# Nanobody variants against the phage protein NinG

The nanobody covers a surface of NinG, a protein from an Enterobacteria phage, formed mainly by helices and an adjoining loop, where a few hydrophobic side chains lie among charged and polar ones. All structures and binding outcomes described here are computed predictions, not measurements.

Target sequence: MAKPARRKCKICKEWFHPAFSNQWWCSPEHGTKLALERRNKEREKAEKTAEKKRRREEQKQKDKIKIRKLALKPRSYWIKQAQQAVNAFIRERDRDLPCISSGTLTSAQWDAGHYRTTAAAPQLRFDERNIHKQCVVCNQHKSGNLVPYRVELINRIGQEAVDEIESNHNRHRWTIEECKAIKAGSNRKLKDLRNSRSEAA

Starting nanobody: EVQLVESGGGLVQPGGSLTLSCAASGFIVSSGYTAWYRQAPGKKRELVAAINAGGRAYYMDSVKGRFTISRDNAKNSVYLQMNSLRAEDTAVYYCARRPAENWDKPSWGQGTLVTVSS

In silico complex, binder last:
């Protein structure tokens, strides 16, 4: 029968000859210390695992409640969500451009202003050709400042595109699913644009 | 195929002048928005000047009065005249175009280096 080879004691790290195959301590004193260390380590590990499990379950319950609340939101909520996402993308797209109507490069606040308003042309409210960065003065205090808006719009997207925008009278009622898709698409475009600009920097 | 090729960069002393050129092919420069950007070491790329399809020019405050953007439709080129150059103007200068049909996706040149140093 082969006897166990020398081992290092797990407590003092000195070599010893074990009397049996599962002996990892060189003395009864160190055997007691090792047993206590293993029991404490197992307890700490169990506590960390239990806390991690509780955090995961809490997050699952929060997610379930969030899904239920979102399912009750009306169409107007989702239109607003989609518009906010589109507008954020437009402000980033036009970040380095002047206000479309006044030509200013400086403003305390930047808006995404519609050429044809959401009230007059709801079918165009998410059309990226119909929305451009605009200073707060022009958008909020000059009713969109649309005459110079149109002049610069032609310069940016061309007369044919402006004619298409102006002649579009095919009203469209946006569905919740369309708004969710627009929101997701605009958020993705915004993320991609920010990433490409970070890499260029 | 759209291409933008910058030229005219070089070494110049403070107070000096340079003219940068952007030769365009695959599109007509007067059909879109063309701009000059610059990127100094360790800094983000920033707008310097732009010219719209109608010929209106825009300038950042840091270069206004010193730089002039212009366009030559016969040569299909855009220029940046840089006067009264300062050390902080040292950067790689890029020509960029925003096409009407794809306004959110500018085309970029490869850049030309301008160094302003004694």
């Amino acid at each position: 029968m082969a006897k166990p080879a020398r081992r290092k004691c797990k407590i003092c790290k000195e070599w010893f000859h074990p009397a049996f195959s599962n002996q990892w301590w060189c003395s009864p004193e160190h055997g007691t210390k090792l047993a206590l260390e293993r029991r404490n380590k197992e307890r700490e590990k169990a506590e960390k695992t239990a806390e991690k499990k509780r955090r995961r379950e809490e997050q699952k319950q929060k997610d379930k409640i969030k899904i239920r609340k979102l399912a009750l939101k009306p169409r107007s909520y989702w239109i607003k969500q989609a518009q906010q996402a589109v507008n954020a993308f437009i402000r980033e797209r036009d970040r380095d451009l002047p206000c479309i109507s006044s030509g200013t490069l400086t403003s305390a606040q930047w808006d995404a202003g519609h050429y044809r308003t959401t009230a007059a042309a709801p079918q165009l409210r998410f059309d990226e050709r119909n929305i451009h960065k605009q200073c707060v003065v022009c958008n909020q205090h000059k009713s969109g400042n649309l005459v110079p808006y149109r002049v610069e719009l032609i310069n940016r997207i061309g007369q044919e595109a402006v004619d298409e925008i102006e002649s579009n009278h095919n009203r469209h009622r946006w569905t919740i699913e369309e708004c969710k898709a627009i929101k997701a698409g605009s958020n993705r475009k915004l993320k991609d644009l920010r990433n490409s600009r970070s890499e260029a920097a | 195929e759209v291409q933008l090729v910058e030229s005219g960069g070089g070494l110049v002393q403070p107070g000096g002048s340079l003219t940068l050129s952007c030769a365009a092919s695959g599109f007509i420069v007067s059909s879109g928005y063309t701009a000059w950007y610059r990127q100094a070491p360790g800094k983000k790329r920033e707008l310097v000047a732009a010219i719209n399809a109608g010929g209106r020019a825009y300038y950042m405050d840091s270069v206004k009065g010193r730089f002039t953007i212009s366009r030559d439709n016969a040569k299909n080129s855009v220029y940046l005249q840089m006067n009264s150059l300062r050390a902080e103007d040292t950067a790689v200068y890029y020509c960029a175009r925003r096409p009407a049909e794809n306004w959110d996706k500018p085309s970029w040149g490869q850049g030309t280096l301008v160094t302003v140093s004694s």

Numbering runs sequentially along each chain, not by an antibody scheme. In the starting design, CDR1 touches target Leu97, and CDR2 spans target Pro98, Ser102, Glu152 and Asn155. CDR3 lies around target Arg93, Arg156 and Ile157, while the framework meets target Asp96 and Leu105. Every edit is to the binder, and each mutant is built from and compared with the working design, the best so far.

## Tyr33Arg and Ala53Thr

With Tyr33Arg in CDR1 and Ala53Thr in CDR2, computed binding goes down sharply. The original residues rest against target Leu97 and Asn155, respectively, whereas the mutant cannot be placed reliably. A charged arginine may suit the leucine poorly, but the two edits cannot be separated.

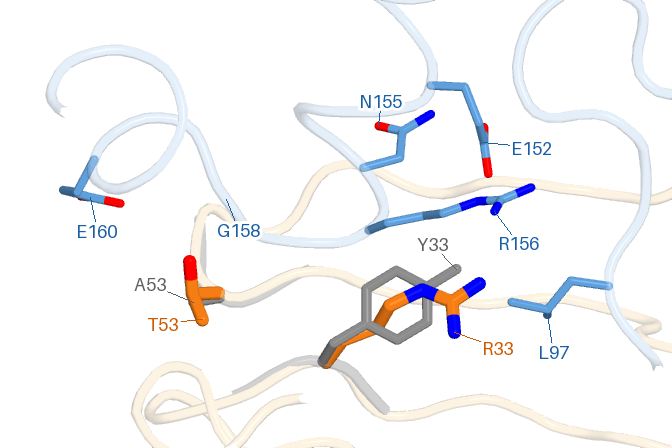
Tyr33Arg and Ala53Thr, with the old binder overlaid on the new pose, old side chains gray, new ones orange, and target residues including Leu97 and Asn155 blue. The close-ups each come from a single predicted structure, whose polar contacts are dashed; a bond that most other predictions lack is treated as absent in the text.

## Tyr33Ile

Tyr33Ile alone sends computed binding far down. The tyrosine covers target Leu97, and with isoleucine no dependable pose emerges. Hydrophobicity therefore seems insufficient, perhaps because a side chain branched next to the backbone has the wrong shape here.

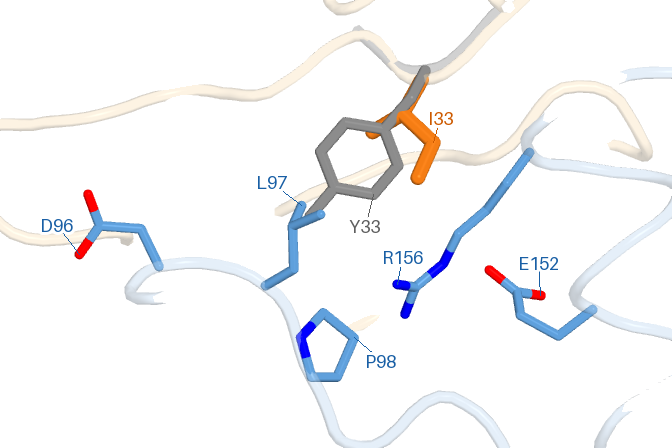
Tyr33Ile with target Asp96, Leu97 and Pro98.

## Ala53Lys and Ala100Val

Pairing Ala53Lys in CDR2 with Ala100Val in CDR3 takes computed binding down steeply. Lys53 still touches target Asn155, and Val100 adds target Arg156 to the existing Ile157 contact. However, binder Tyr33 leaves target Leu97 for Glu152 and Arg156, and binder Arg56 loses its hydrogen bond to the target Ser102 backbone. The added bulk may disturb the surrounding fit.

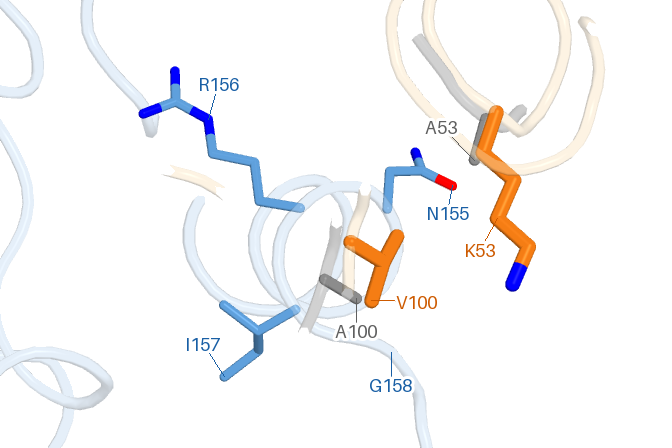
Ala53Lys and Ala100Val with target Asn155, Arg156 and Ile157.

## Gly54Lys

The CDR2 edit Gly54Lys brings computed binding down by a wide margin. The glycine backbone hydrogen-bonds to target Asn155, while the mutant's placement is uncertain. This turn may need glycine's backbone freedom or lack room for a side chain.

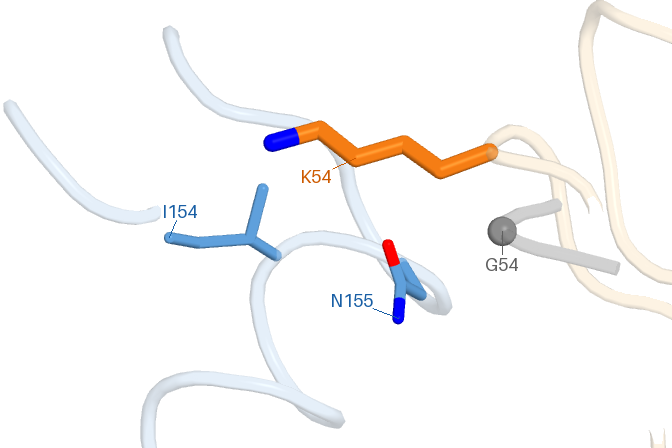
Gly54Lys with target Ile154 and Asn155.

## Trp103Tyr

Under Trp103Tyr in CDR3, computed binding goes far down. Tryptophan lies against target Arg93, Leu97 and Arg156 and hydrogen-bonds to Asp94, but tyrosine yields no trustworthy pose. A single ring probably cannot span the leucine and both arginines as the broad indole does.

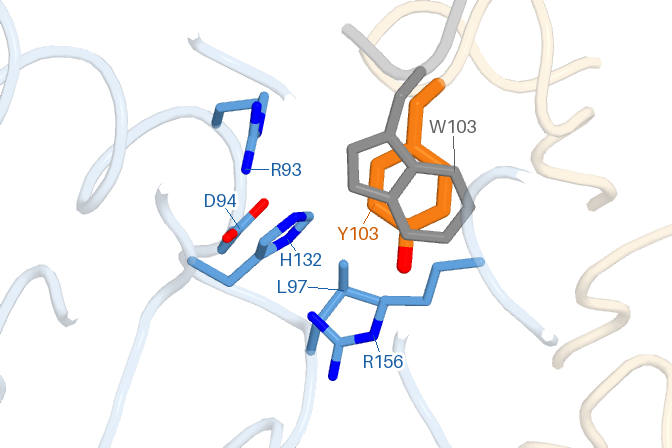
Trp103Tyr with target Arg93, Asp94, Leu97 and Arg156.

## Ala53His and Trp103Glu

When Ala53His accompanies Trp103Glu, computed binding goes down heavily. The old residues touch target Asn155 and the site around target Leu97, and the new ones cannot be located with confidence. Glutamate would remove the aromatic surface and bring negative charge near target Asp94, although histidine may also contribute.

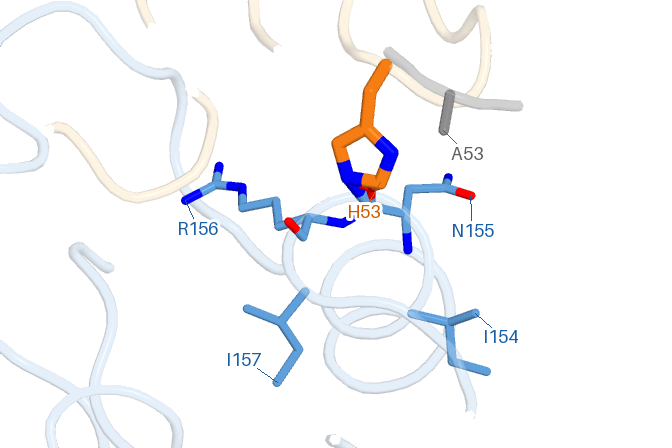
Ala53His with target Ile154, Asn155 and Arg156.

## Tyr33Trp

With Tyr33Trp, computed binding goes up. The larger CDR1 ring keeps the contact with target Leu97 and extends to Pro98, although binder Tyr58 loses its hydrogen bond to target Glu152. Wider coverage of this nonpolar patch plausibly helps in this background. The mutant becomes the working design.

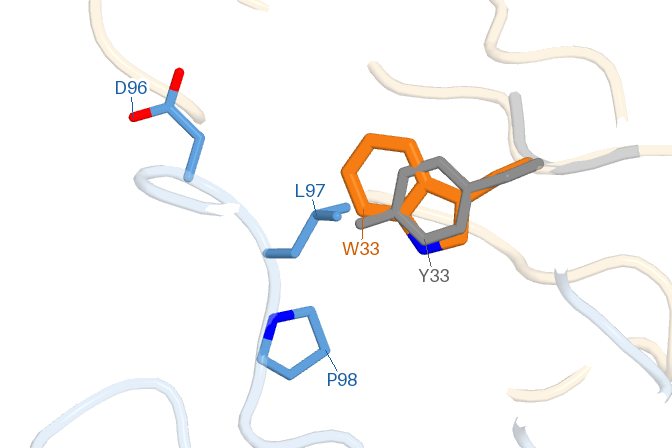
Tyr33Trp with target Asp96, Leu97 and Pro98.

## Trp103Phe

Trp103Phe drives computed binding far down. The pose shifts, and phenylalanine only grazes target Phe89, Glu128 and Lys189, away from tryptophan's site among Arg93, Leu97 and Arg156. Binder Ala53, Arg98 and Ala100 also lose packing contacts, suggesting that the indole helps position the whole nanobody.

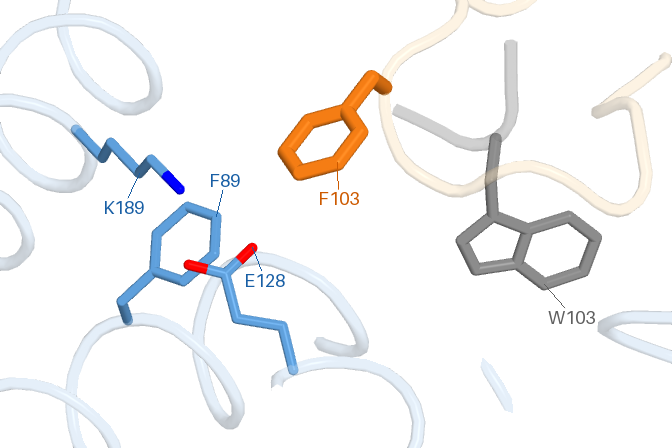
Trp103Phe with target Phe89, Glu128 and Lys189, the old binder overlaid on the new pose.

## Ala100Gln and Trp103Leu

For the CDR3 pair Ala100Gln and Trp103Leu, computed binding goes down sharply. Gln100 keeps alanine's contact with target Ile157, adds Arg156 and hydrogen-bonds to the Asn155 backbone. Leu103 retains only target Arg93 among tryptophan's partners. That loss probably outweighs the gains, which include a salt bridge from binder Arg98 to target Asp94.

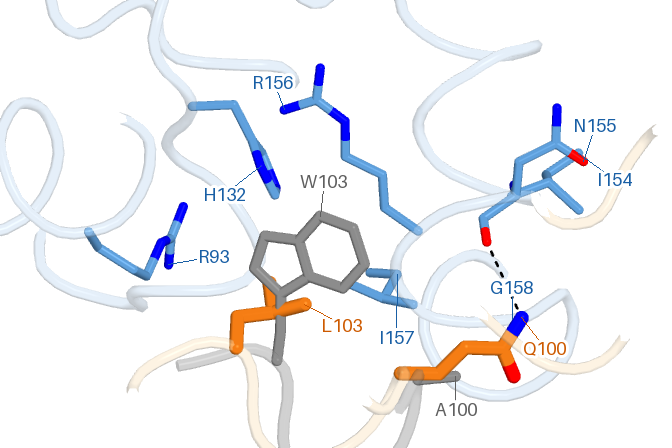
Ala100Gln and Trp103Leu with target Arg93, Asn155, Arg156 and Ile157.

## Gly54Tyr and Ala100Tyr

Together, Gly54Tyr and Ala100Tyr take computed binding far down. The small original residues sit against target Asn155 and Ile157, and the mutant has no reliable pose. Either ring could crowd this close approach.

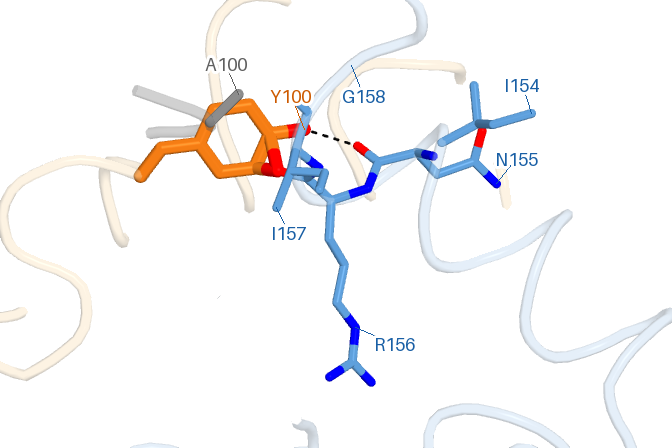
Ala100Tyr with target Asn155, Arg156 and Ile157.

## Ala100Pro and Asp104Asn

When CDR3 receives Ala100Pro and Asp104Asn, computed binding goes up. Proline keeps alanine's contact with target Ile157 and may stiffen the loop. Binder Asp104 touches target Arg93 but lies near the negatively charged target Glu128. Neutral Asn104 hydrogen-bonds to both and also meets target Phe89, while binder Trp103 gains target His132.

Trading repulsion for hydrogen bonds is a plausible explanation, though neither edit is tested alone. Both join the working design.

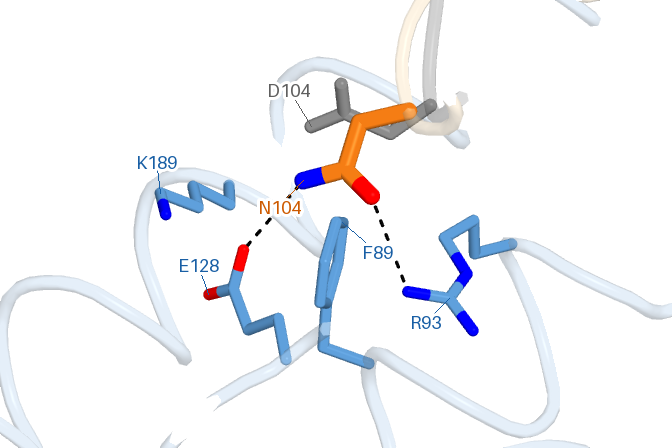
Asp104Asn with target Phe89, Arg93 and Glu128.

## Tyr58Phe

Tyr58Phe in CDR2 leaves computed binding about level. Either ring lies against target Pro98 and Gly103, so the hydroxyl appears dispensable. Elsewhere, binder Met60 gains target Leu105 and binder Trp33 loses target Pro98. The working design keeps tyrosine.

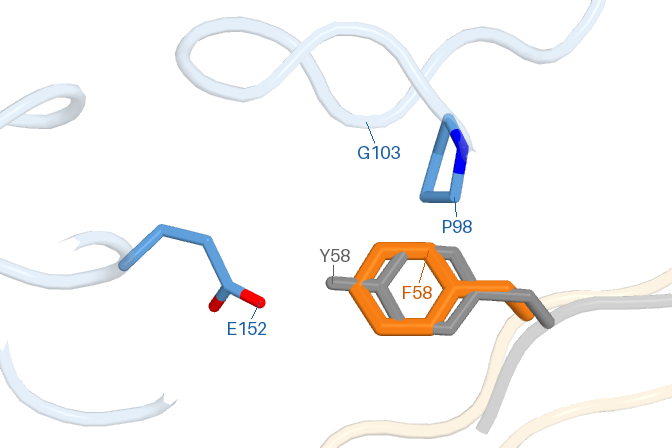
Tyr58Phe with target Pro98, Gly103 and Glu152.

## Trp33Thr

After Trp33Thr, computed binding goes down. Threonine gives up target Leu97 and Pro98 and merely brushes Asn155. This short, branched side chain seems to leave the nonpolar patch uncovered, and new polar contacts from binder Tyr58 and Arg98 do not compensate.

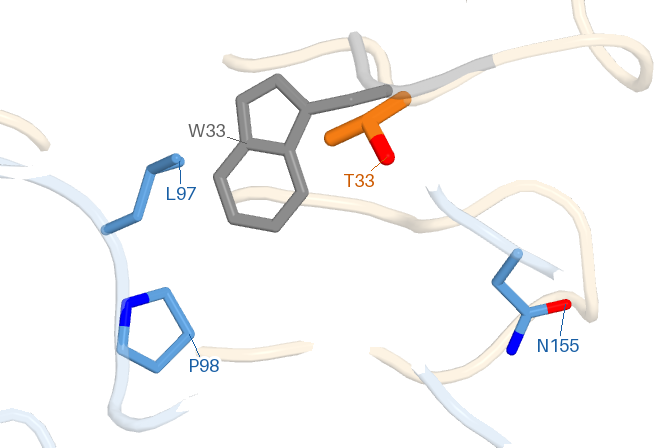
Trp33Thr with target Leu97, Pro98 and Asn155.

## Gly54His

Gly54His moves computed binding down. The backbone hydrogen bond to target Asn155 gives way to a glancing contact, although binder Arg98 gains a salt bridge to target Asp94. As with lysine, a side chain may distort the turn.

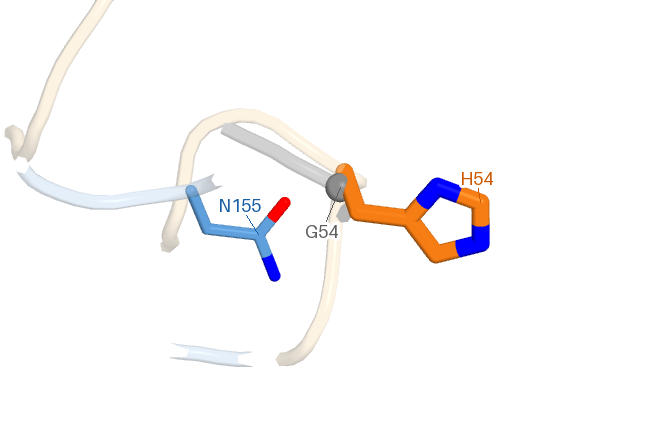
Gly54His with target Asn155.

## Trp103Asp

With Trp103Asp, computed binding goes down steeply. Tryptophan contacts target Arg93, Asp94, Leu97, His132 and Arg156, whereas the mutant has no convincing placement. A negative charge, even near two arginines, apparently cannot replace the large ring.

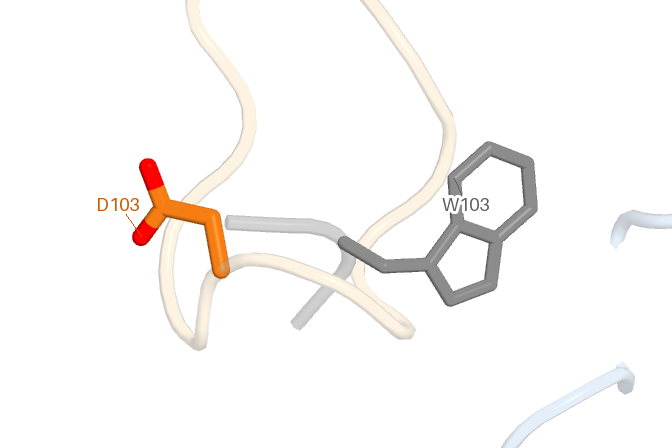
Trp103Asp, with the old binder overlaid on the new pose and no target residue near enough to draw.

## Trp33Leu

Trp33Leu leaves computed binding essentially unchanged. Leucine holds target Leu97 but not Pro98. Binder Arg98 gains a salt bridge to target Asp94, and binder Trp103 loses target His132. Reaching Leu97 seems sufficient in this background, even without a ring. The working design retains Trp33.

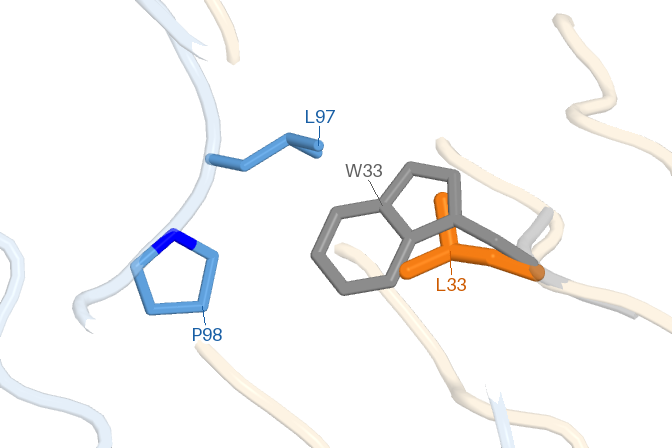
Trp33Leu with target Leu97 and Pro98.

## Pro106Ile

With Pro106Ile in CDR3, computed binding goes up slightly. Neither residue touches the target consistently, so the contacts do not explain the gain. The edit enters the working design.

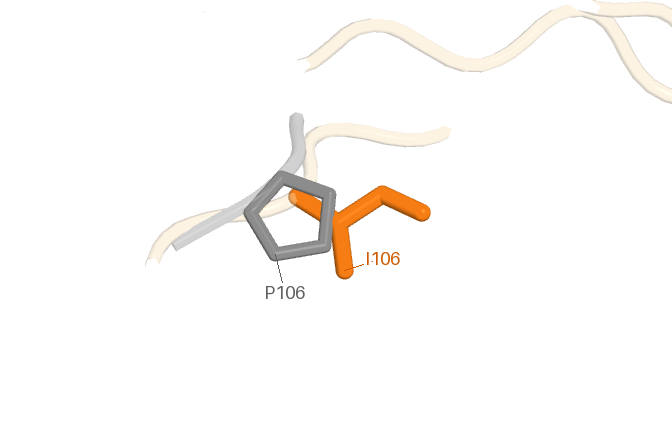
Pro106Ile, with no target residue near enough to draw.

## Gly54Tyr and Trp103Arg

Combining Gly54Tyr with Trp103Arg sends computed binding far down. Glycine hydrogen-bonds to target Asn155, and tryptophan nestles among target Arg93, Leu97, His132, Arg156 and Ile157. The mutant cannot be positioned reliably. The target's arginines may repel Arg103, but both edits alter positions already sensitive to change.

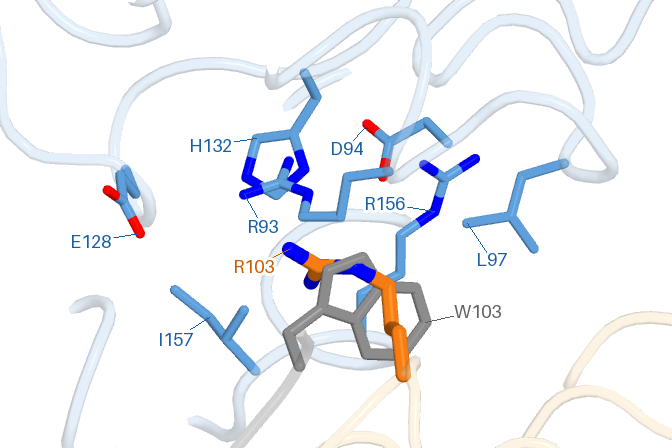
Trp103Arg with target Arg93, Leu97, His132, Arg156 and Ile157.

## Trp33Tyr

On the reversion Trp33Tyr, computed binding holds roughly steady. Tyrosine keeps target Leu97 and releases Pro98. Binder Arg98 gains a salt bridge to target Asp94, while binder Gly54 loses its hydrogen bond to target Asn155. Tryptophan's earlier advantage thus appears to depend on the rest of the binder. The working design is unchanged.

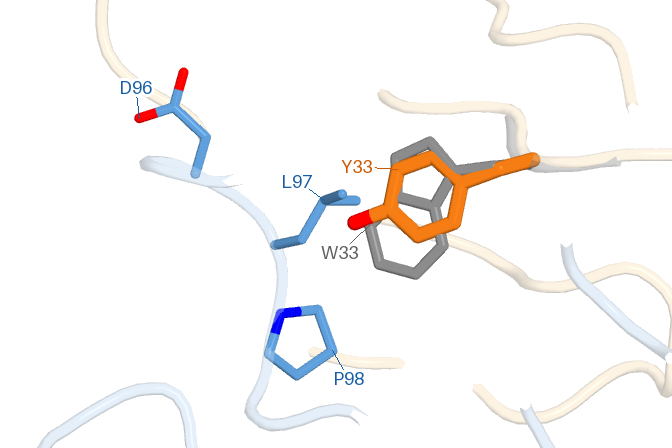
Trp33Tyr with target Asp96, Leu97 and Pro98.

## Tyr33Trp, Ala100Pro, Asp104Asn and Pro106Ile together

The best design overall carries these four edits, and its computed binding is far above that of the start. Its interface is predicted with confidence.

Final sequence: EVQLVESGGGLVQPGGSLTLSCAASGFIVSSGWTAWYRQAPGKKRELVAAINAGGRAYYMDSVKGRFTISRDNAKNSVYLQMNSLRAEDTAVYYCARRPPENWNKISWGQGTLVTVSS

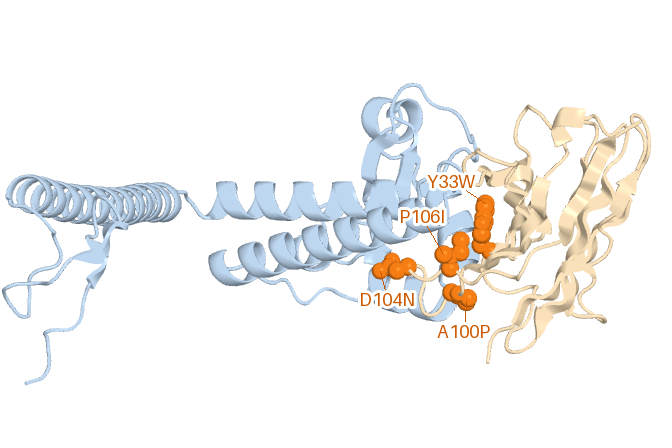
The final complex, with the target pale blue, the binder pale orange and side chains that differ from the start as orange spheres.

## What NinG wants from a binder

Above all, the predictions favor tryptophan at binder position 103, among target Arg93, Leu97, His132, Arg156 and Ile157. Every mutant replacing it fares far worse, even with another aromatic ring. Its breadth probably matters more than its hydrogen bond to target Asp94, which the final design lacks.

At binder position 33, they favor a nonpolar surface that reaches target Leu97. Tryptophan serves, and leucine and tyrosine match it once Pro100 and Asn104 are present in the binder. At binder position 54 they favor glycine, probably for its size or flexibility, since its hydrogen bond can be lost without evident cost. Either tyrosine or phenylalanine suits binder position 58.

In CDR3, the predictions favor Pro100 against target Ile157 together with neutral Asn104 between target Arg93 and Glu128, with a small unexplained benefit from binder Ile106. They disfavor smaller or charged residues at binder position 103, the β-branched isoleucine and threonine at 33, and bulky side chains at 54. Larger residues at 53, and valine, glutamine or tyrosine at 100, occur only in double mutants with much weaker predicted binding, so the case against each is less certain.